# Fitting an antibody to a MarR-type domain, mutation by mutation

The target is an HTH marR-type domain-containing protein from Limosilactobacillus, a member of a family of bacterial transcription regulators. The binder is an antibody Fv, a heavy-chain variable domain (H:) paired with a light-chain one (L:). Every structure and every binding effect described here was computed, not measured.

Target sequence: MDDEIVELVIRFVHDLRMLSQRHPKYVMYGQGKIIRLLDQHPGVSQRELAELAALKPASLTETIERMERDGLVERQRDQQDRRIIRVKLTTLGQKRSQQLAKEHQRFQQALLNSLSVEEKQTLIQICQKLNTNLQALIERGIQK

Starting design: VH: EVQLVESGGGLVQPGGSLRLSCAASGFFFSSYFMSWVRQAPGKGLEWVSVIRTSGSTYYADSVKGRFTISRHNSKNTLYLQMNSLRAEDTAVYYCARGPKHFDVWGQGTTVTVSS VL: DIVMTQSPSFLSASVGDRVTITCRASQGINNFLLAWYQQKPGKAPKLLIYAASKLHSGVPSRFSGSGSGTEFTLTISSLQPEDFATYYCQQSYSRSSWTFGQGTKLEIK

The two are predicted to dock like this:
Amino acid sequence: MDDEIVELVIRFVHDLRMLSQRHPKYVMYGQGKIIRLLDQHPGVSQRELAELAALKPASLTETIERMERDGLVERQRDQQDRRIIRVKLTTLGQKRSQQLAKEHQRFQQALLNSLSVEEKQTLIQICQKLNTNLQALIERGIQK
Amino acid sequence: EVQLVESGGGLVQPGGSLRLSCAASGFFFSSYFMSWVRQAPGKGLEWVSVIRTSGSTYYADSVKGRFTISRHNSKNTLYLQMNSLRAEDTAVYYCARGPKHFDVWGQGTTVTVSS
Amino acid sequence: DIVMTQSPSFLSASVGDRVTITCRASQGINNFLLAWYQQKPGKAPKLLIYAASKLHSGVPSRFSGSGSGTEFTLTISSLQPEDFATYYCQQSYSRSSWTFGQGTKLEIK
């Protein structure tokens, strides 16, 4: 049973990632995640954005450079502290964020359509417990 | 149902120490920046400290060197260690979530510094 | 530090009135870094508006925010009984330079 649960979760996450790669419109991974974070947290620095996205700085920099070439974001040095680079959505980036939000909502409805309110609530609680257990393993290591 | 619940407030003498706790539930605590914000009786709000998801910490000048913010992600708990307490530290201390604006707040815990 | 000054400090108004509260920064700030909070006695603050004009989830549409540079406003288009509270603006330009306005207490006339 435990092996089956872990295998099913890994497979689900894997399939979800594959979907996101084929359809980058979904805000769960890649550029969609960055656009969502910039919409939710306007005015963050590039360094703060990397932390929020759980990405290495080099990986975020590559993604931001591509998005800048595509006209979705722009970078500006902070006027009071020029060591800080702030990232913001352009007008095109803001339109893309609105489109992604609509498509994400449709995706969420389709994905979760067969779940009852009680099942959704239980799933949230289960995921929170698993996250807490995983943080403990990260802190202590599995052998201890 | 996202919640933050502070505890550990109380009456303490000047120069004393106190440790506040904030229990988080209903979200992935490890994925959020967390702050302490305080409010002296009859006064406005004052940001105190933040801890980022990286573990980096920052403090208001009024508490730097005396207060230490920390977190235990495996316990969903934020802490504030307060040393060398002064009368002006008397306040309600709130735990708050967010990198730039605070979208979730606890109900606060009261710290009174008085002889 | 950037000083945030609210006006008025006290405001008396009737249910149904349109109310405007002003927040002035001591220097220009990026409007993405400005927020408004509501606080009732004995309760924690609640986020109303972030990025100067974006409504937080669940906040009634009678609340709106505007402004840029050094001057920002919070408007309540038609006061309701539950809107009598203290209101704070906040800037978050850097992690060590977060400041709140002194507050505006809104009371029943």

Residues are numbered sequentially along each chain shown, not by an antibody scheme.

In the starting model, the heavy chain covered two helical stretches of the target. CDR-H1 lay along the helix containing Cys127, Gln128, Asn131 and Gln135, with H:Phe28 against the first three. CDR-H2 met the helix containing Arg47, Glu48 and Glu51. In CDR-H3, H:Lys100 formed a salt bridge with the target's Glu48. The light chain sat over the loop at Pro42 and Gly43 and reached the strand residue Lys88, while L:Lys54 formed a salt bridge with the target's Asp39.

Each round below changed one or two residues of the baseline, the best design up to that point.

## Round 1: L:F32Y and L:Y93H

L:F32Y in CDR-L1 and L:Y93H in CDR-L3 left predicted affinity about the same, so the baseline stayed as it was. L:Phe32 had rested against the target's Pro42 and Lys88; tyrosine kept both contacts and added Gly43. L:His93 stayed against Gln80, as L:Tyr93 had, and its backbone gained a hydrogen bond to Arg86. Both replacements were still aromatic rings, which may be why so little changed.

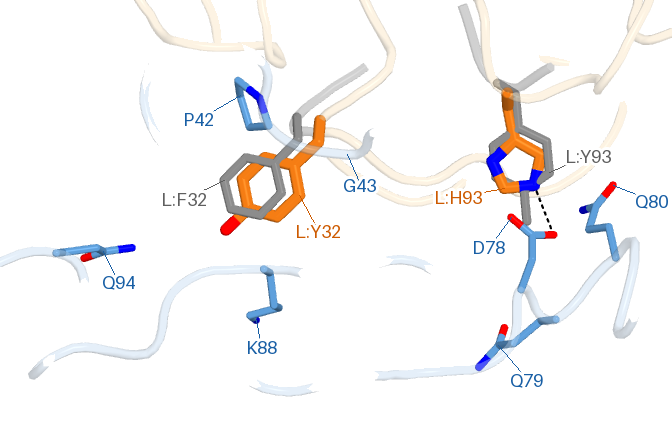
Close-up of L:F32Y and L:Y93H, with the old side chains in gray, the new ones in orange and target residues including Pro42, Gly43, Gln80 and Lys88 in blue. Here and below, any dashes link polar atoms that lie close in one sampled model; the discussion ignores those that don't recur across predictions.

## Round 2: H:F28T and L:L33W

Together, H:F28T in CDR-H1 and L:L33W in CDR-L1 were predicted to weaken binding greatly, and the baseline was kept. H:Phe28 had lain against the target's Cys127, Gln128 and Asn131, and L:Leu33 against Gly43. The model could not place the new pair reliably, so no new contacts can be read. Threonine offers much less surface than phenylalanine, and tryptophan is far bulkier than leucine; either change could have hurt, and this round cannot separate them.

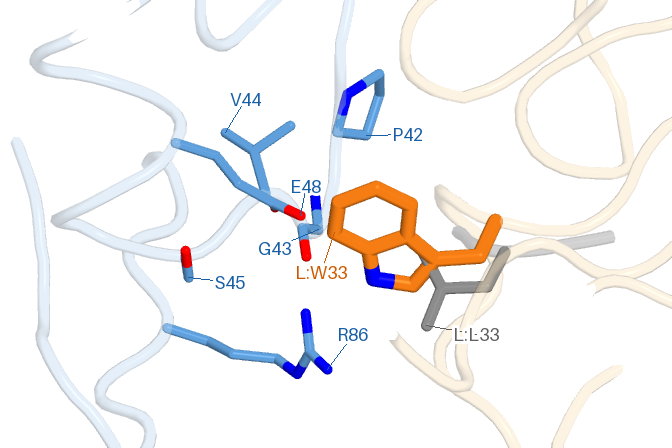
Close-up of L:L33W, laid onto the earlier design's pose, with target residues including Pro42, Gly43, Val44 and Arg86.

## Round 3: H:R52H and L:F32E

With H:R52H in CDR-H2 and L:F32E in CDR-L1, predicted binding was stronger, and both mutations entered the baseline. H:Arg52 had formed a salt bridge with the target's Glu51 but also sat near the positively charged Arg47. H:His52 gave up the salt bridge and kept a hydrogen bond to Glu51. L:Glu32 held the old position against Pro42 and Lys88. Better charge matching, with less positive charge near Arg47 and an acid beside Lys88, is a plausible reason, though the two effects were not separated.

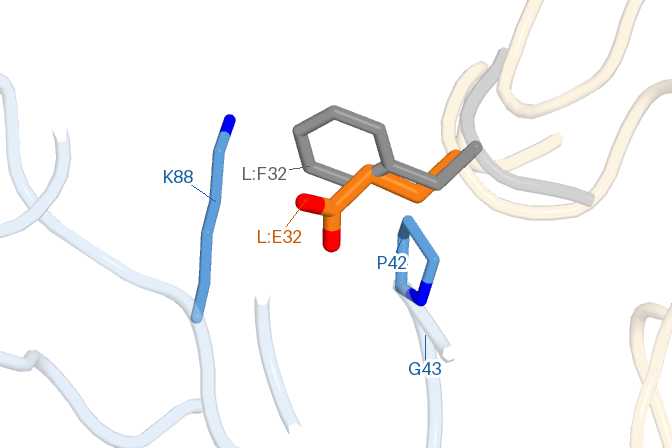
Close-up of L:F32E beside the target's Pro42, Gly43 and Lys88.

## Round 4: L:R95D

This single CDR-L3 mutation raised predicted affinity, and L:Asp95 joined the baseline. L:Arg95 had sat near the target's Arg47, positive facing positive. L:Asp95 came near Glu48 instead, so one unfavorable pairing replaced another, and no salt bridge to Arg47 was modelled. The contacts alone therefore don't settle the matter, but removing the clash of charge with Arg47 probably helped. Elsewhere, H:Ser30 gained a hydrogen bond to Gln135.

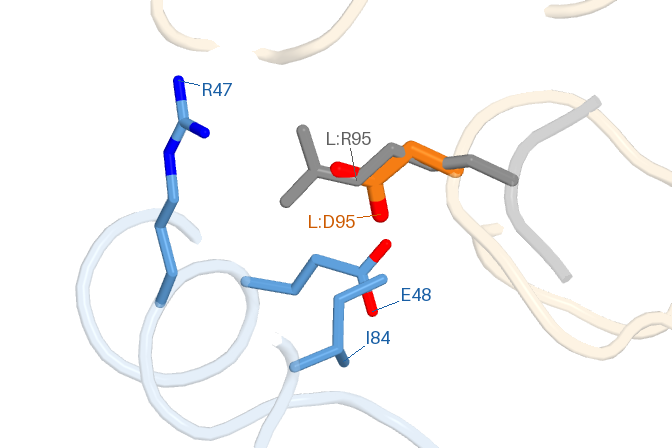
Close-up of L:R95D with the target's Arg47, Glu48 and Ile84.

## Round 5: H:S30T and H:F33Y

Predicted affinity fell with these two CDR-H1 mutations, and neither was kept. H:Ser30 had hydrogen-bonded to the target's Asn131 and Gln135; H:Thr30 made only a loose contact with Gln135. H:Tyr33 stayed against Glu48 and Leu52 and gained a hydrogen bond to Glu51. H:Phe28 meanwhile lost its contacts with Cys127 and Gln128. The new bond may not have made up for the looser fit of CDR-H1, but the pair hides which mutation mattered more.

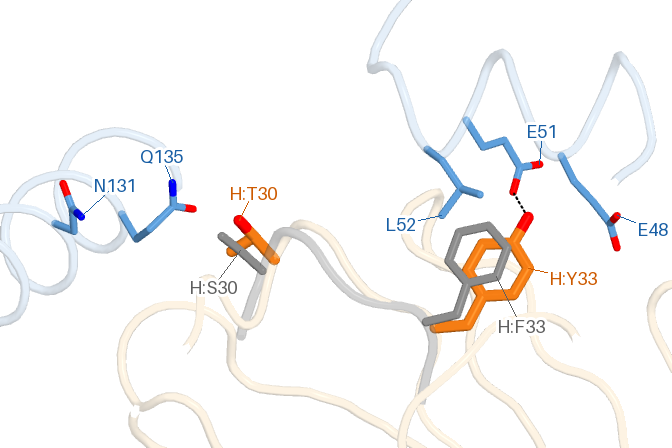
Close-up of H:S30T and H:F33Y with the target's Glu48, Glu51, Leu52, Asn131 and Gln135.

## Round 6: H:T53P

On its own, H:T53P in CDR-H2 brought a large drop in predicted affinity, leaving the baseline unchanged. H:Thr53 had only brushed the target's Glu51 and Leu52, and H:Pro53 actually sat more firmly against Glu51. The losses came in neighboring CDR-H1: H:Phe28 left Cys127 and Gln128, and H:Ser30 lost its hydrogen bond to Gln135. Proline restricts the backbone, which may have disturbed how the heavy-chain loops settle.

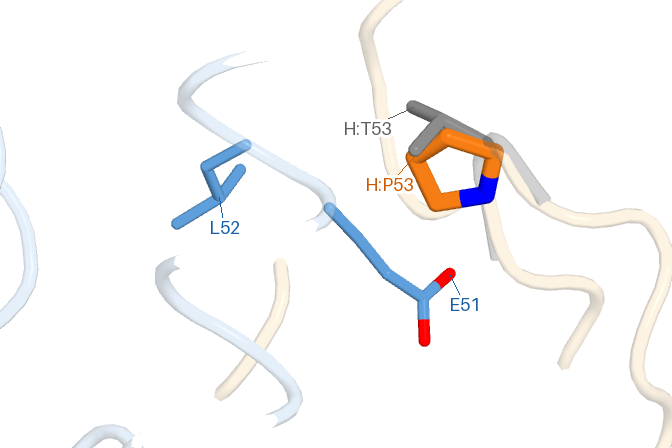
Close-up of H:T53P with the target's Glu51 and Leu52.

## Round 7: H:K100T and L:E32Y

H:K100T in CDR-H3, combined with L:E32Y in CDR-L1, made predicted binding far weaker, so the baseline held. H:Lys100 had formed a salt bridge with the target's Glu48 and lain against Val44. H:Thr100 kept neither, only grazing Pro42. L:Tyr32 still met Pro42 and Lys88 and added Gly43, while H:Tyr58 gained a hydrogen bond to Arg47. Losing the positive charge opposite Glu48 is a likely contributor, but removing L:Glu32 may also have cost something.

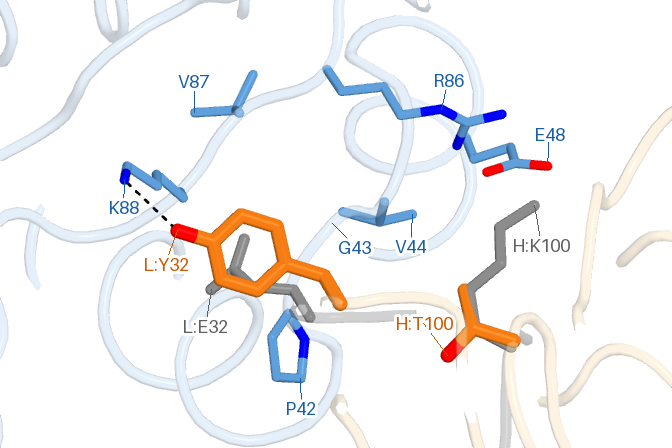
Close-up of H:K100T and L:E32Y with target residues including Pro42, Val44, Glu48 and Lys88.

## Round 8: H:F28K

H:F28K, a lone change in CDR-H1, was predicted to weaken binding severely and was not carried forward. The baseline's H:Phe28 lay against the target's Cys127, Gln128 and Asn131. With lysine there, the prediction gave no dependable placement, so its contacts are unknown. A likely reason is that a flexible, charged chain cannot replace the broad nonpolar surface of an aromatic ring.

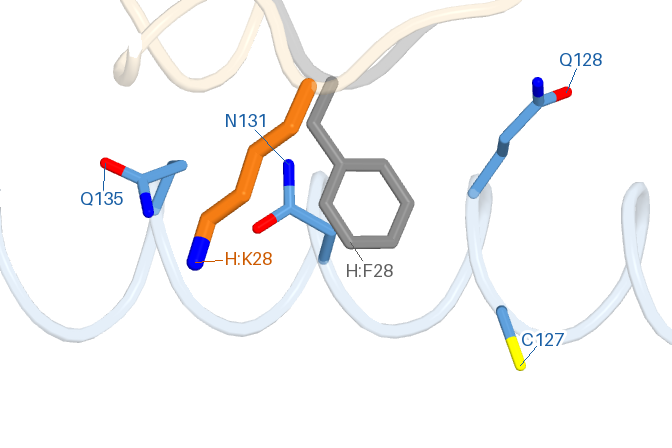
Close-up of H:F28K, laid onto the earlier design's pose, with the target's Cys127, Gln128, Asn131 and Gln135.

## Round 9: H:K100D

Reversing the charge in CDR-H3 with H:K100D sharply lowered predicted affinity, and the baseline kept its lysine. That H:Lys100 paired with the target's Glu48 and touched Val44, despite having the positively charged Arg86 nearby. No trustworthy pose emerged for H:Asp100. An acid facing Glu48 would be expected to repel it, and any attraction to Arg86 evidently did not compensate in the prediction.

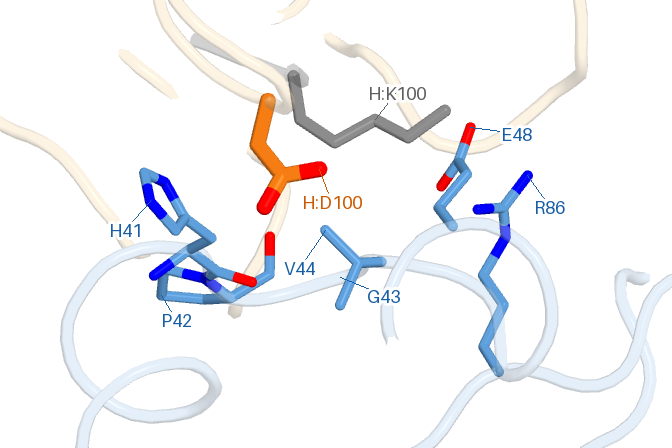
Close-up of H:K100D, laid onto the earlier design's pose, with target residues including Val44, Glu48 and Arg86.

## Round 10: H:S54Y and L:G28L

Predicted binding was weaker with H:S54Y in CDR-H2 and L:G28L in CDR-L1, and the baseline did not change. H:Ser54 had hydrogen-bonded to the target's Glu51 through both its backbone and its side chain. H:Tyr54 lost both bonds and lay loosely near Glu51, Ala54 and Leu55. L:Leu28 gained a backbone hydrogen bond to Gln80. Tyrosine may simply be too large for the close fit serine had, although L:G28L could have played a part.

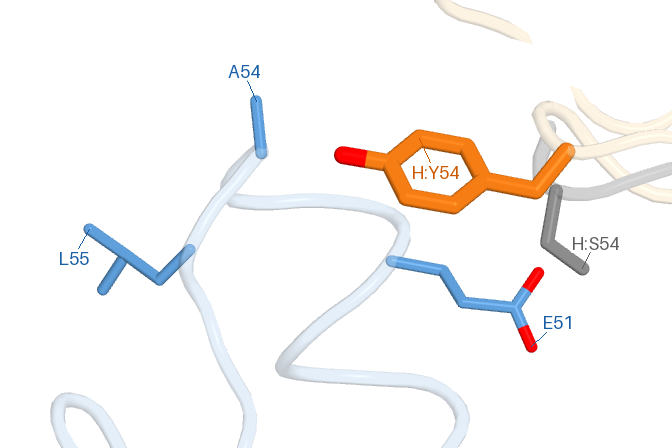
Close-up of H:S54Y with the target's Glu51, Ala54 and Leu55.

## Round 11: H:S30A and L:A51V

H:S30A in CDR-H1 and L:A51V in CDR-L2 lowered predicted affinity, so both were dropped. H:Ser30's hydrogen bonds to the target's Asn131 and Gln135 disappeared, and H:Ala30 had no lasting contact. L:Val51 remained against Pro42, just as L:Ala51 had been. H:Lys100 and L:Glu32 each gained a contact with Gly43, but H:Phe28 lost Cys127 and Gln128. Alanine's side chain cannot hydrogen-bond, which offers a partial explanation.

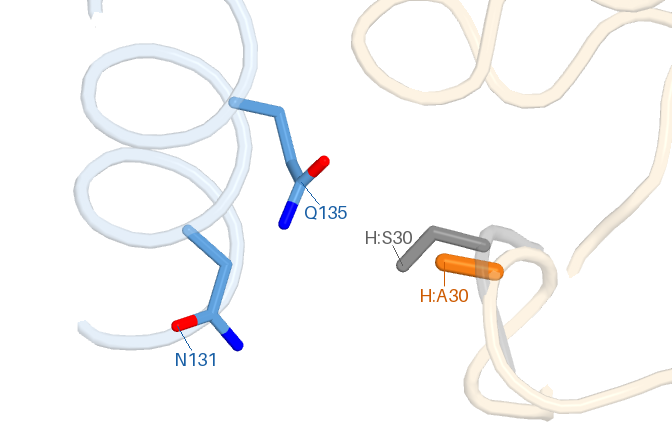
Close-up of H:S30A with the target's Asn131 and Gln135.

## Round 12: L:Y50R

Alone, L:Y50R was predicted to weaken binding, and L:Tyr50 stayed in the baseline. This framework residue borders CDR-L2 and rests against the target's Pro42. L:Arg50 kept that contact and added a side-chain hydrogen bond to the backbone of Asp39. The listed contacts thus don't explain the decline; losing the aromatic surface beside proline is one possibility.

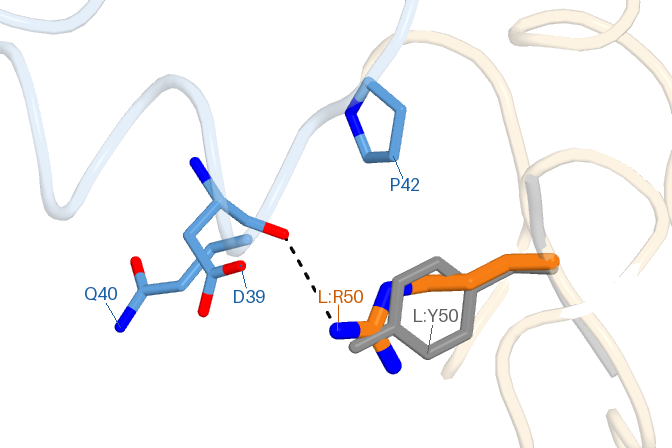
Close-up of L:Y50R with the target's Asp39, Gln40 and Pro42.

## Round 13: H:F27M and H:T53P

Predicted affinity also fell when H:F27M in CDR-H1 accompanied H:T53P in CDR-H2, and the baseline was retained. H:Met27 touched the target's Gln128 as lightly as H:Phe27 had, and H:Pro53 again sat against Glu51. H:Ser56 and H:Tyr58 even gained hydrogen bonds to Arg47, while H:Lys100 lost its contact with Val44. The gains don't account for the result, but proline's stiffness could again be a factor.

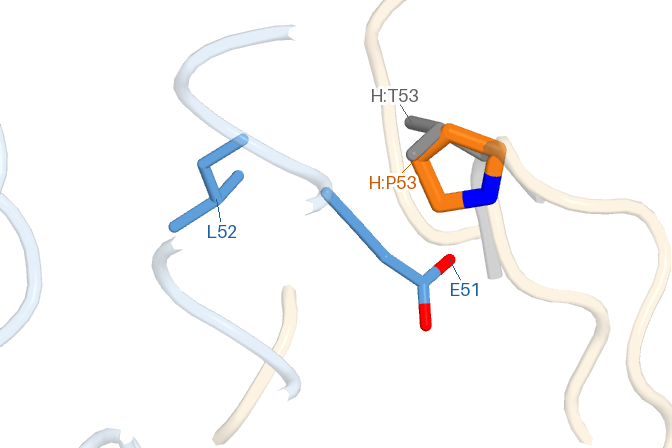
Close-up of H:T53P with the target's Glu51 and Leu52.

## Round 14: H:S56E and H:K100T

H:S56E in CDR-H2 and H:K100T in CDR-H3 together caused a large fall in predicted affinity, and neither was adopted. H:Ser56 had made slight contact with the target's Arg47, where a glutamate might look attractive on charge alone. H:Lys100 had held its salt bridge with Glu48. The variant's pose was too uncertain to reveal any contacts. Loss of the lysine's charge is a reasonable suspect, with the effect of H:Glu56 unresolved.

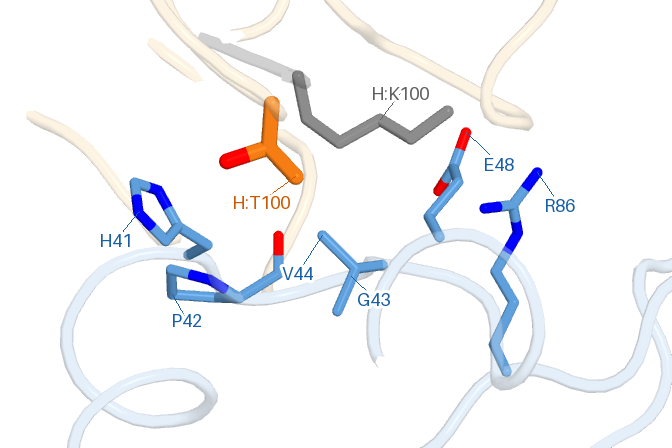
Close-up of H:K100T, laid onto the earlier design's pose, with target residues including Val44, Glu48 and Arg86.

## Round 15: H:S30H and L:S94G

H:S30H in CDR-H1 and L:S94G in CDR-L3 were predicted to strengthen binding, and both joined the baseline. H:His30 kept the hydrogen bond to the target's Asn131 and the contact with Gln135, though not the hydrogen bond to Gln135. L:Ser94 had only skimmed Asp78, Ile84 and Arg86; the backbone of L:Gly94 hydrogen-bonded to Asp78 and Arg86. Next to it, L:Asp95 now formed a salt bridge with Arg47. Glycine's small size and flexibility may have helped CDR-L3 settle, but the share owed to each mutation is unknown.

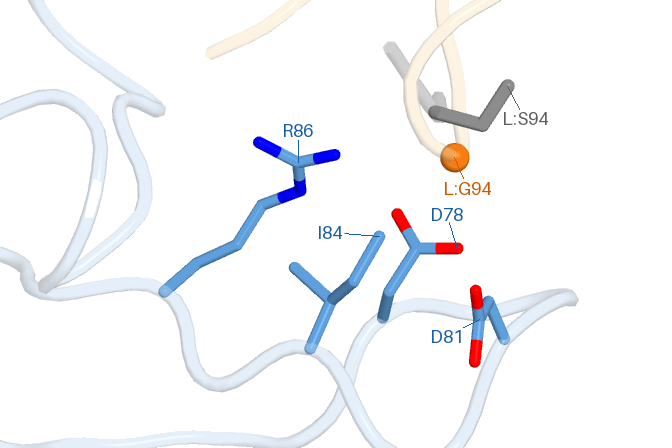
Close-up of L:S94G with the target's Asp78, Asp81, Ile84 and Arg86.

## The final design

The last baseline was the best design overall. It carries H:S30H, H:R52H, L:F32E, L:S94G and L:R95D, and its predicted affinity is far higher than that of the start.

Final design: VH: EVQLVESGGGLVQPGGSLRLSCAASGFFFHSYFMSWVRQAPGKGLEWVSVIHTSGSTYYADSVKGRFTISRHNSKNTLYLQMNSLRAEDTAVYYCARGPKHFDVWGQGTTVTVSS VL: DIVMTQSPSFLSASVGDRVTITCRASQGINNELLAWYQQKPGKAPKLLIYAASKLHSGVPSRFSGSGSGTEFTLTISSLQPEDFATYYCQQSYGDSSWTFGQGTKLEIK

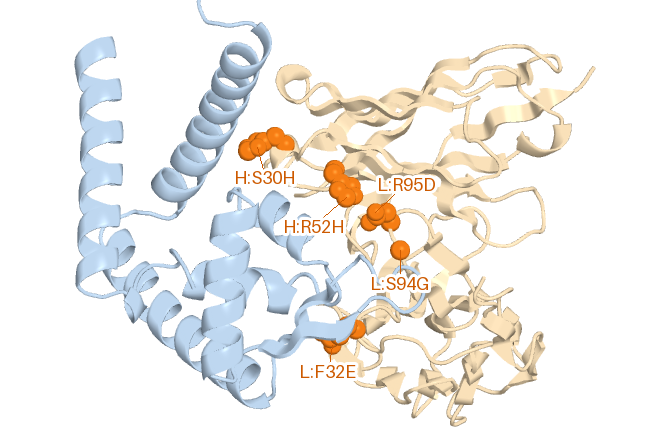
The whole final complex, with the target in pale blue, the binder in pale orange and the side chains that differ from the start as orange spheres.

## What this target wants from a binder

The predictions favor a positive charge at H:100, opposite the target's Glu48. Aspartate there was sharply worse alone, and threonine was in two pairs that fell just as hard. They also favor an aromatic side chain at H:28, against the helix around Gln128 and Asn131: lysine alone was much worse, as was a pair containing threonine.

Near Glu51, the models support histidine at H:52 and a small serine at H:54, though both lessons come from paired mutations. Proline at H:53 is best avoided. At H:30, histidine came out ahead and threonine and alanine behind, again always in pairs, which hints at a polar side chain able to reach Asn131 and Gln135.

On the light chain, aspartate suits L:95 better than arginine, since Arg47 is close by. Tyrosine is preferred to arginine at L:50, beside Pro42. Glutamate at L:32, near Lys88, and glycine at L:94 both arrived in improved pairs, so their individual value is less certain.

Finally, extra contacts are a poor guide by themselves. A hydrogen bond from H:Tyr58 to Arg47 appeared in weaker and stronger variants alike. What the predictions reward more consistently is matched charge at Glu48 and Arg47, and an aromatic ring kept at H:28.